The target is bacterial methylglyoxal synthase.

Target sequence: MQTLIRSMSAKKYIALAAHERCKNTLVSWAFDNRTALARHTLFATRATGNLIQRATGIHVSKMLSGPLGGDQQIGSLIAEGKIDVLIFFWDPLGNFPHSCDVKALLRLATAWNIPIASNETTANFLLQSPLFEQQVRIAIPGEAMS

Starting binder: GLDEALARAIAGEATFREIRDATLAVFEEMVENGDEGNSDEVIEAKIAFKEYRRRTGEDSESLRRIIDAMERFANDGSATLREVIEALAA

Co-folded model of the target and the binder:
């Protein structure tokens, strides 16, 4: 597998998603950190994005709703190198017979070597990293598109 | 409505009564319409009350009970929407 280098700008493109029971935690986290998040570009599924935008005042680019493929739109943007950080608070205690959406999105973000936060603690660690505000070069797969 | 009350609370312009009355009206309508599982409006209202608390420094038992009930509804369903309404109305 060839390895290429991608440049992640100082202004990050951040995808935000949450399962229903995690939505309150994600929106509250975004509100609490709105000053830091305002320096970046935010993407989210429709309902989550609407809540975050109303709570923070930060513009959020809204994908389709989950049932209409919003999580798949986020995955496409990750694969295209248009998302720098995935913040996805998923519910480990929920009964999700079709939980492949969780695994698929996390696998894709991992394959494309972007930071992932699956919980509030990890999201806080990311925001406090100096790298969050800097240009960063990351290794990506060279043949994943072919 | 609640969106206006939330915006005014974030801007530092809403009283407790304004937030409470707007919230109560929306939540009572939700119960009447059978929409008792919708967490989005409760999350917004919780943020409005938390911002009011931050701005004013108020630490009343009433305010703590309201925020706690909203948190329990939104996080794990350990409170019902009717219990949130009871906290708002108390």
């Amino acid at each position: 597998m060839q390895t290429l280098i991608r440049s992640m700008s100082a202004k990050k493109y951040i995808a935000l998603a949450a399962h229903e029971r995690c939505k309150n935690t994600l929106v509250s986290w975004a509100f609490d950190n709105r000053t830091a998040l305002a320096r970046h570009t935010l993407f989210a599924t429709r309902a989550t994005g609407n809540l975050i935008q109303r709570a923070t005042g930060i513009h959020v680019s809204k994908m389709l709703s989950g049932p209409l493929g919003g999580d798949q739109q986020i995955g496409s943007l990750i694969a295209e190198g248009k998302i720098d950080v995935l913040i996805f608070f998923w519910d480990p205690l929920g009964n999700f017979p079709h939980s492949c959406d969780v695994k698929a999105l996390l696998r894709l973000a991992t394959a494309w070597n972007i930071p992932i936060a699956s919980n509030e603690t990890t999201a806080n660690f990311l925001l406090q990293s100096p790298l969050f505000e800097q240009q960063v070069r990351i290794a990506i797969p060279g043949e994943a598109m072919s | 409505g609640l969106d206006e009350a939330l915006a005014r609370a974030i801007a530092g312009e809403a009283t407790f009564r304004e937030i409470r009355d707007a919230t109560l009206a929306v939540f009572e309508e939700m119960v009447e319409n059978g929409d008792e599982g919708n967490s989005d409006e409760v999350i917004e209202a919780k943020i409005a009350f938390k911002e009011y608390r931050r701005r004013t420094g108020e630490d009343s038992e009433s305010l703590r009970r309201i925020i706690d009930a909203m948190e329990r509804f939104a996080n794990d369903g350990s409170a019902t929407l009717r219990e949130v309404i009871e906290a708002l109305a108390a």

Every structure and binding effect described here comes from computation rather than experiment.

What happens when the starting binder, our first parent sequence, receives R17E+N75D? Predicted affinity falls sharply. In the parent, R17 on helix 2 has no lasting target contact, while N75 on helix 4 hydrogen-bonds to the target's N24. Aspartate cannot donate a hydrogen bond as asparagine can, which may matter, but the mutant cannot be placed reliably on the target.

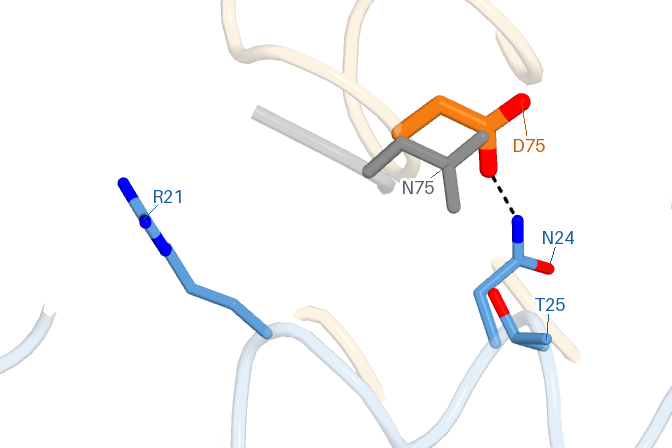
N75D near the target's R21, N24 and T25, with the old side chain gray, the new one orange and target residues blue. These views use one predicted model apiece and draw its polar contacts as dashes; only those that persist from model to model count as bonds in the text.

How does D3S+E71S fare? It is expected to reduce affinity. The binder's D3, on helix 1, forms a salt bridge with the target's R54, and E71, on helix 4, hydrogen-bonds to the target's N24. Short, neutral serines may replace neither interaction, though the mutant's binding position is uncertain.

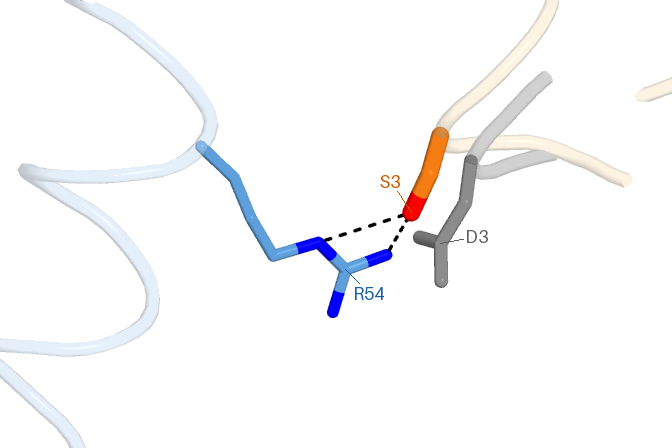
D3S beside the target's R54.

What about D40E+I47V, both on helix 3? Predicted affinity drops steeply, and no dependable complex emerges. The parent's D40 pairs with the target's K23 and rests against L51, close to the like-charged E20. The binder's I47 lies against the target's F31. Each swap changes just one carbon, so the fit may be tight at one site or both.

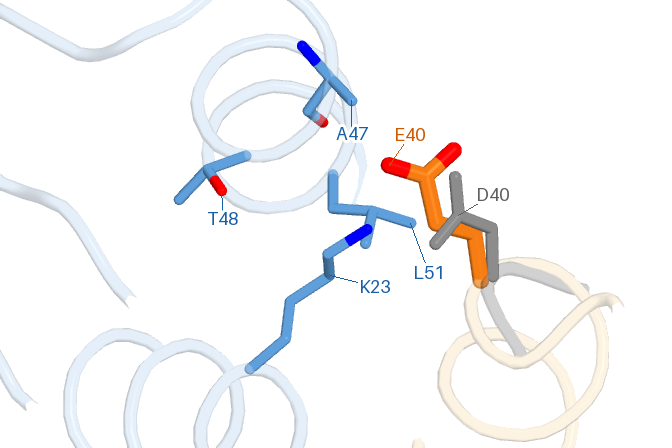
D40E laid onto the parent's pose, near the target's K23 and L51.

What do you expect from I10L+E44R? This mutant is expected to reduce affinity greatly. The binder's I10, on helix 1, touches the target's F31, while E44, on helix 3, lies along the target's L51 and R54 and forms a salt bridge with the latter. Arginine would plausibly turn that attraction into repulsion, although the new arrangement is unresolved.

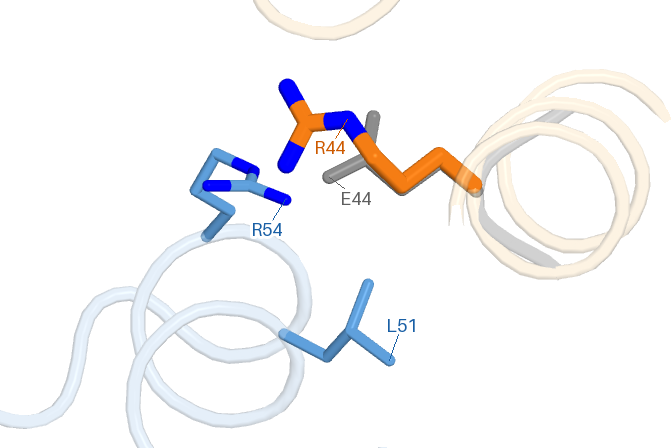
E44R on the parent's pose, with the target's L51 and R54.

And if the swaps are I10V+E71V? Predicted affinity falls a long way, leaving no trustworthy model of the complex. Valine offers less surface than the binder's I10 to the target's F31, and it cannot make E71's hydrogen bond to the target's N24. Either change could be responsible.

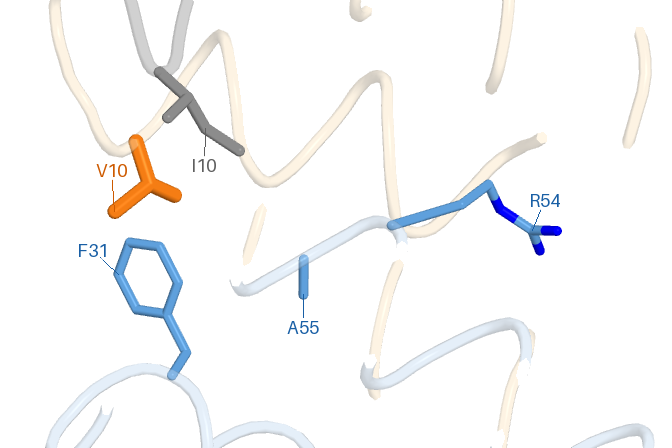
I10V on the parent's pose, near the target's F31, R54 and A55.

Where does S39I+E41N take us? Predicted affinity rises. On helix 3, S39 gives up its hydrogen bond to the target's E20, and isoleucine settles against both E20 and K23. Charged residues have hydrocarbon stems, and covering these may be worth more than an exposed hydrogen bond. Binder position 41 has no persistent contact before or after, but its share cannot be separated. This mutant becomes the parent sequence.

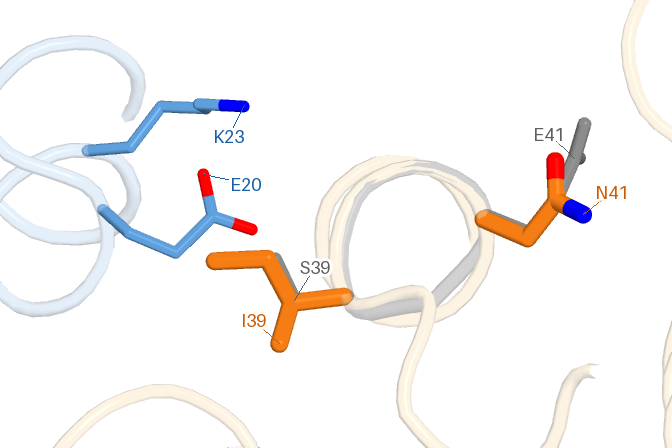
S39I+E41N, with the target's E20 and K23.

What does K46S+N75L do to this parent? It is expected to reduce affinity severely. The binder's K46, on helix 3, hydrogen-bonds to the target's N24 and S28, and N75 also bonds to N24. Serine is probably too short and leucine has no polar group, so this network would likely suffer, though no reliable model shows it.

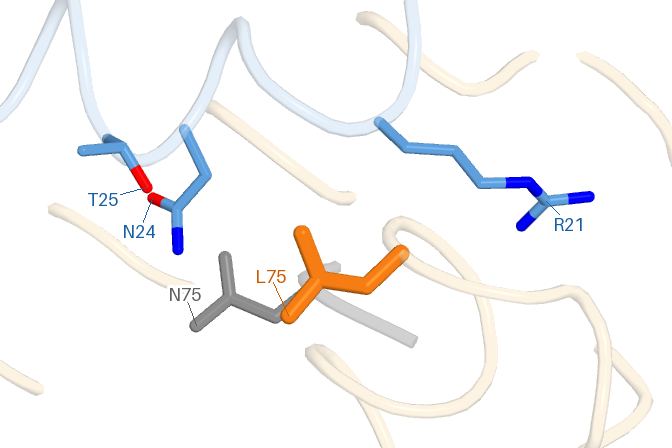
N75L near the target's R21, N24 and T25.

How about I43E+E71T? Predicted affinity plunges, and the binder's placement becomes doubtful. Its I43, on helix 3, nestles among the target's K23, N24 and V27, where a partly buried charge could be costly. Threonine may also be too short to inherit E71's bond to the target's N24.

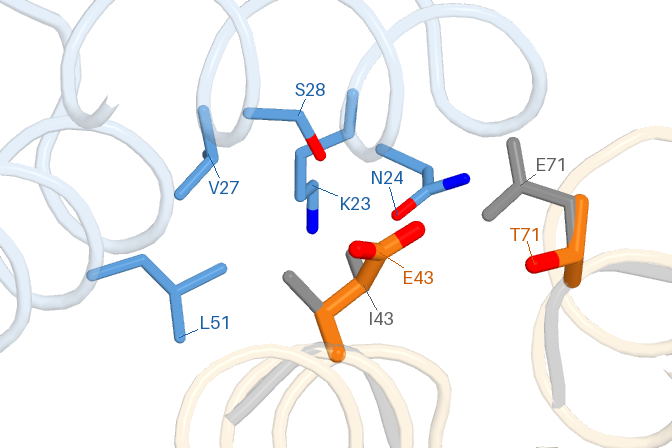
I43E+E71T on the parent's pose, with the target's K23, N24, V27, S28 and L51.

What follows from I10M+E44R? A large fall in predicted affinity. The parent's I10 now touches the target's F31 and A55, whereas methionine keeps only F31. The binder's R44 still lies against the target's L51, but the salt bridge to R54 gives way to two neighboring positive charges. Repulsion fits both E44R mutants, although each also alters position 10.

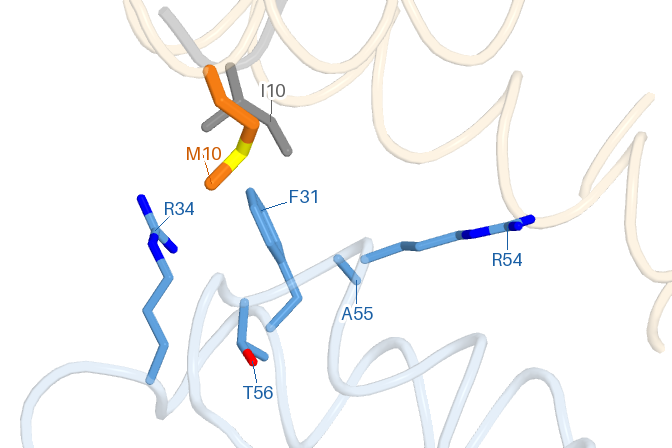
I10M near the target's F31, R34, R54 and A55.

What would I10P+D40P do? The pair is expected to reduce affinity drastically, and it yields no credible complex. Proline lacks a backbone NH and can distort helices. It may disturb I10's contacts with the target's F31 and A55, and it cannot supply D40's salt bridge to the target's K23.

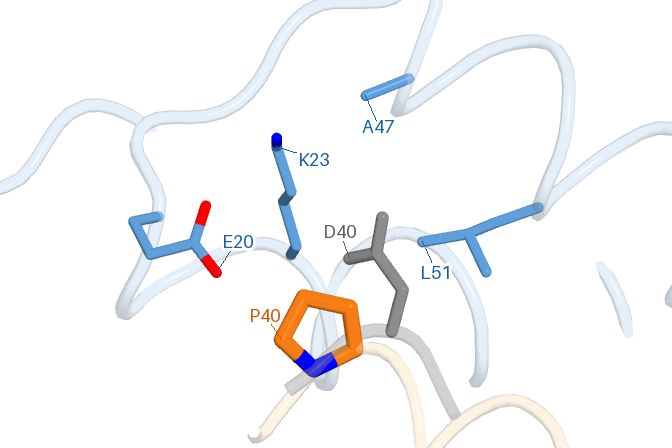
D40P near the target's E20, K23 and L51.

Now, what of D40F+I43W? Predicted affinity is far lower. Phenylalanine removes the charge that pairs with the target's K23, and tryptophan brings a bulky ring where isoleucine fits against the target's K23, N24 and V27. Crowding is a reasonable guess, but the mutant's position is too uncertain to confirm it.

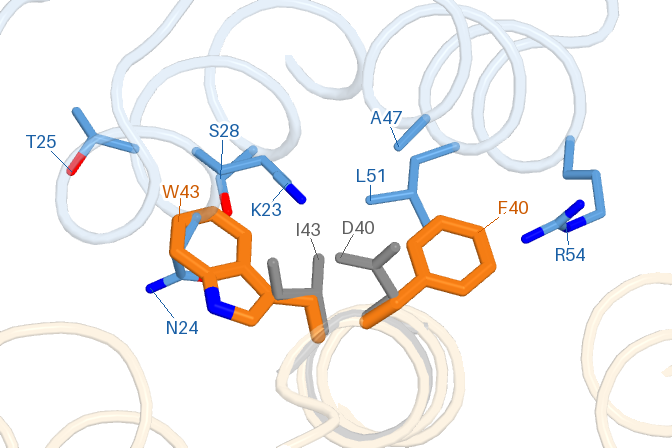
D40F+I43W on the parent's pose, near the target's K23, N24, S28 and L51.

How does D40P+E71L turn out? Predicted affinity falls heavily, with no convincing bound arrangement. Neither new side chain can make its predecessor's polar link, from D40 to the target's K23 or from E71 to the target's N24. Losing both may be the cause, though proline could also strain helix 3.

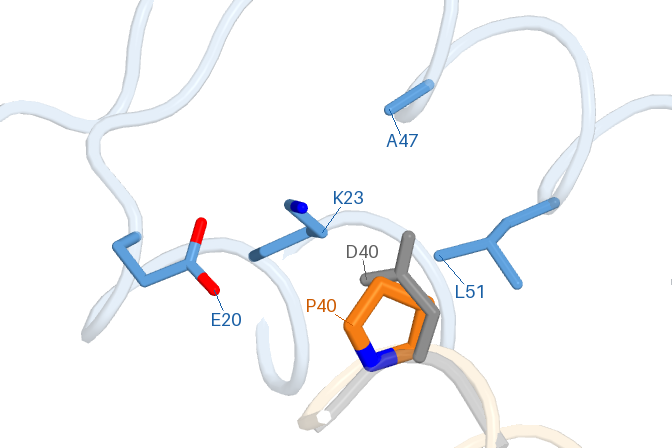
D40P on the parent's pose, with the target's E20, K23 and L51.

What is your guess for E44L+R65A? It is expected to enhance affinity greatly. Leucine forfeits the salt bridge to the target's R54 but keeps contact with L51 and R54 and reaches A55. Meanwhile the binder's N41 gains a hydrogen bond to R54, and its I10 loses touch with A55. The patch seems to suit a nonpolar side chain, with N41 serving arginine's polar tip. Position 65, on helix 4, makes no steady contact in either form, yet R65A may contribute. This mutant is the new parent sequence.

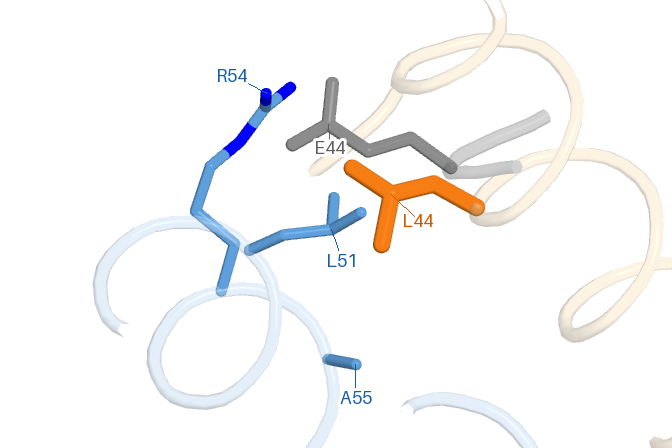
E44L with the target's L51, R54 and A55.

What comes of I39L+I43M? Predicted affinity falls markedly. Leucine only grazes the target's E20 and K23, while methionine keeps K23 and N24 but trades V27 for L51. The binder's E51 gains a salt bridge to the target's R34, and D40 no longer sits close to the target's E20, yet these apparent benefits do not compensate. Isoleucine's shape probably matters at one position or both.

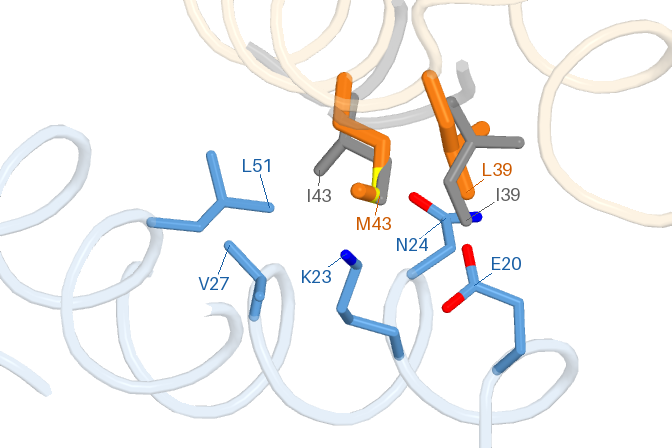
I39L+I43M with the target's E20, K23, N24, V27 and L51.

And I43Q+N75E? These swaps are expected to reduce affinity substantially, and the complex is poorly defined. Glutamine puts a polar group where isoleucine meets the target's V27, and glutamate changes the length and charge of a hydrogen-bond partner of the target's N24. Either could spoil the fit.

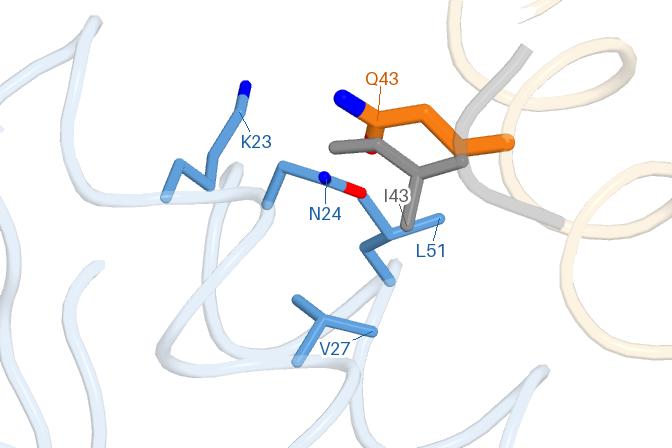
I43Q near the target's K23, N24, V27 and L51.

What about I39V+D76Q? Predicted affinity is essentially unchanged. Valine loses contact with the target's K23 and only brushes E20. In a binder loop, Q76 lies against the target's R21, which aspartate scarcely reaches. A loss and a gain may cancel, or both may be minor. The parent sequence stays.

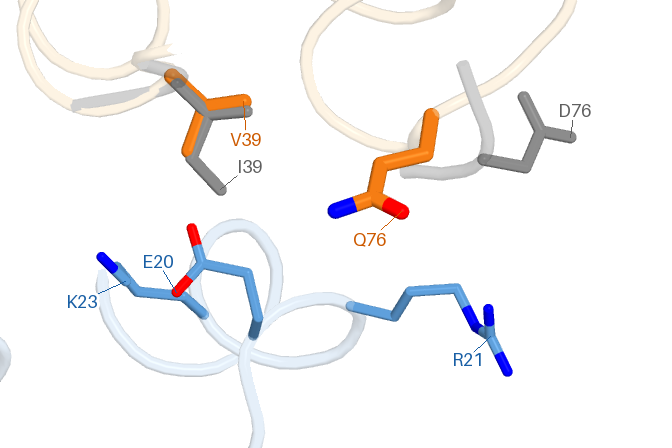
I39V+D76Q with the target's E20, R21 and K23.

The best design overall carries S39I+E41N+E44L+R65A. Its predicted affinity is far above that of the starting binder, and its interface is modelled with confidence.

Final binder: GLDEALARAIAGEATFREIRDATLAVFEEMVENGDEGNIDNVILAKIAFKEYRRRTGEDSESLRAIIDAMERFANDGSATLREVIEALAA

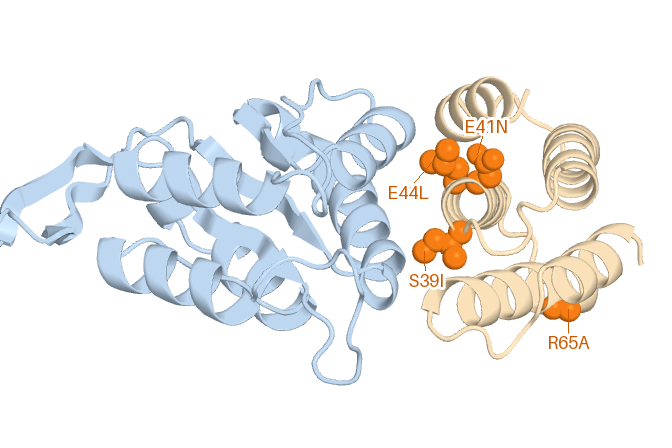
The final complex, with the target pale blue, the binder pale orange and side chains that differ from the start as orange spheres.

So what does this target want from a binder? The predictions favor a nonpolar strip along helix 3: I39 against the target's E20 and K23, I43 against K23, N24 and V27, and L44 against L51, R54 and A55. The binder's I47, I10 and E51 cover the target's F31.

Around that strip, they favor keeping the polar partners. The binder's K46, E71 and N75 hydrogen-bond to the target's N24, with K46 also reaching S28 and the small A74 fitting close by. The binder's D40 pairs with the target's K23, while D3 and N41 engage the target's R54.

The predictions argue against a positive charge at binder position 44, polar or bulky residues at 43, prolines in the contacting helices, and removing the partners of the target's N24. Even similar side chains are no safe substitute for the isoleucines. Because all swaps come in pairs, these preferences for individual positions remain inferences.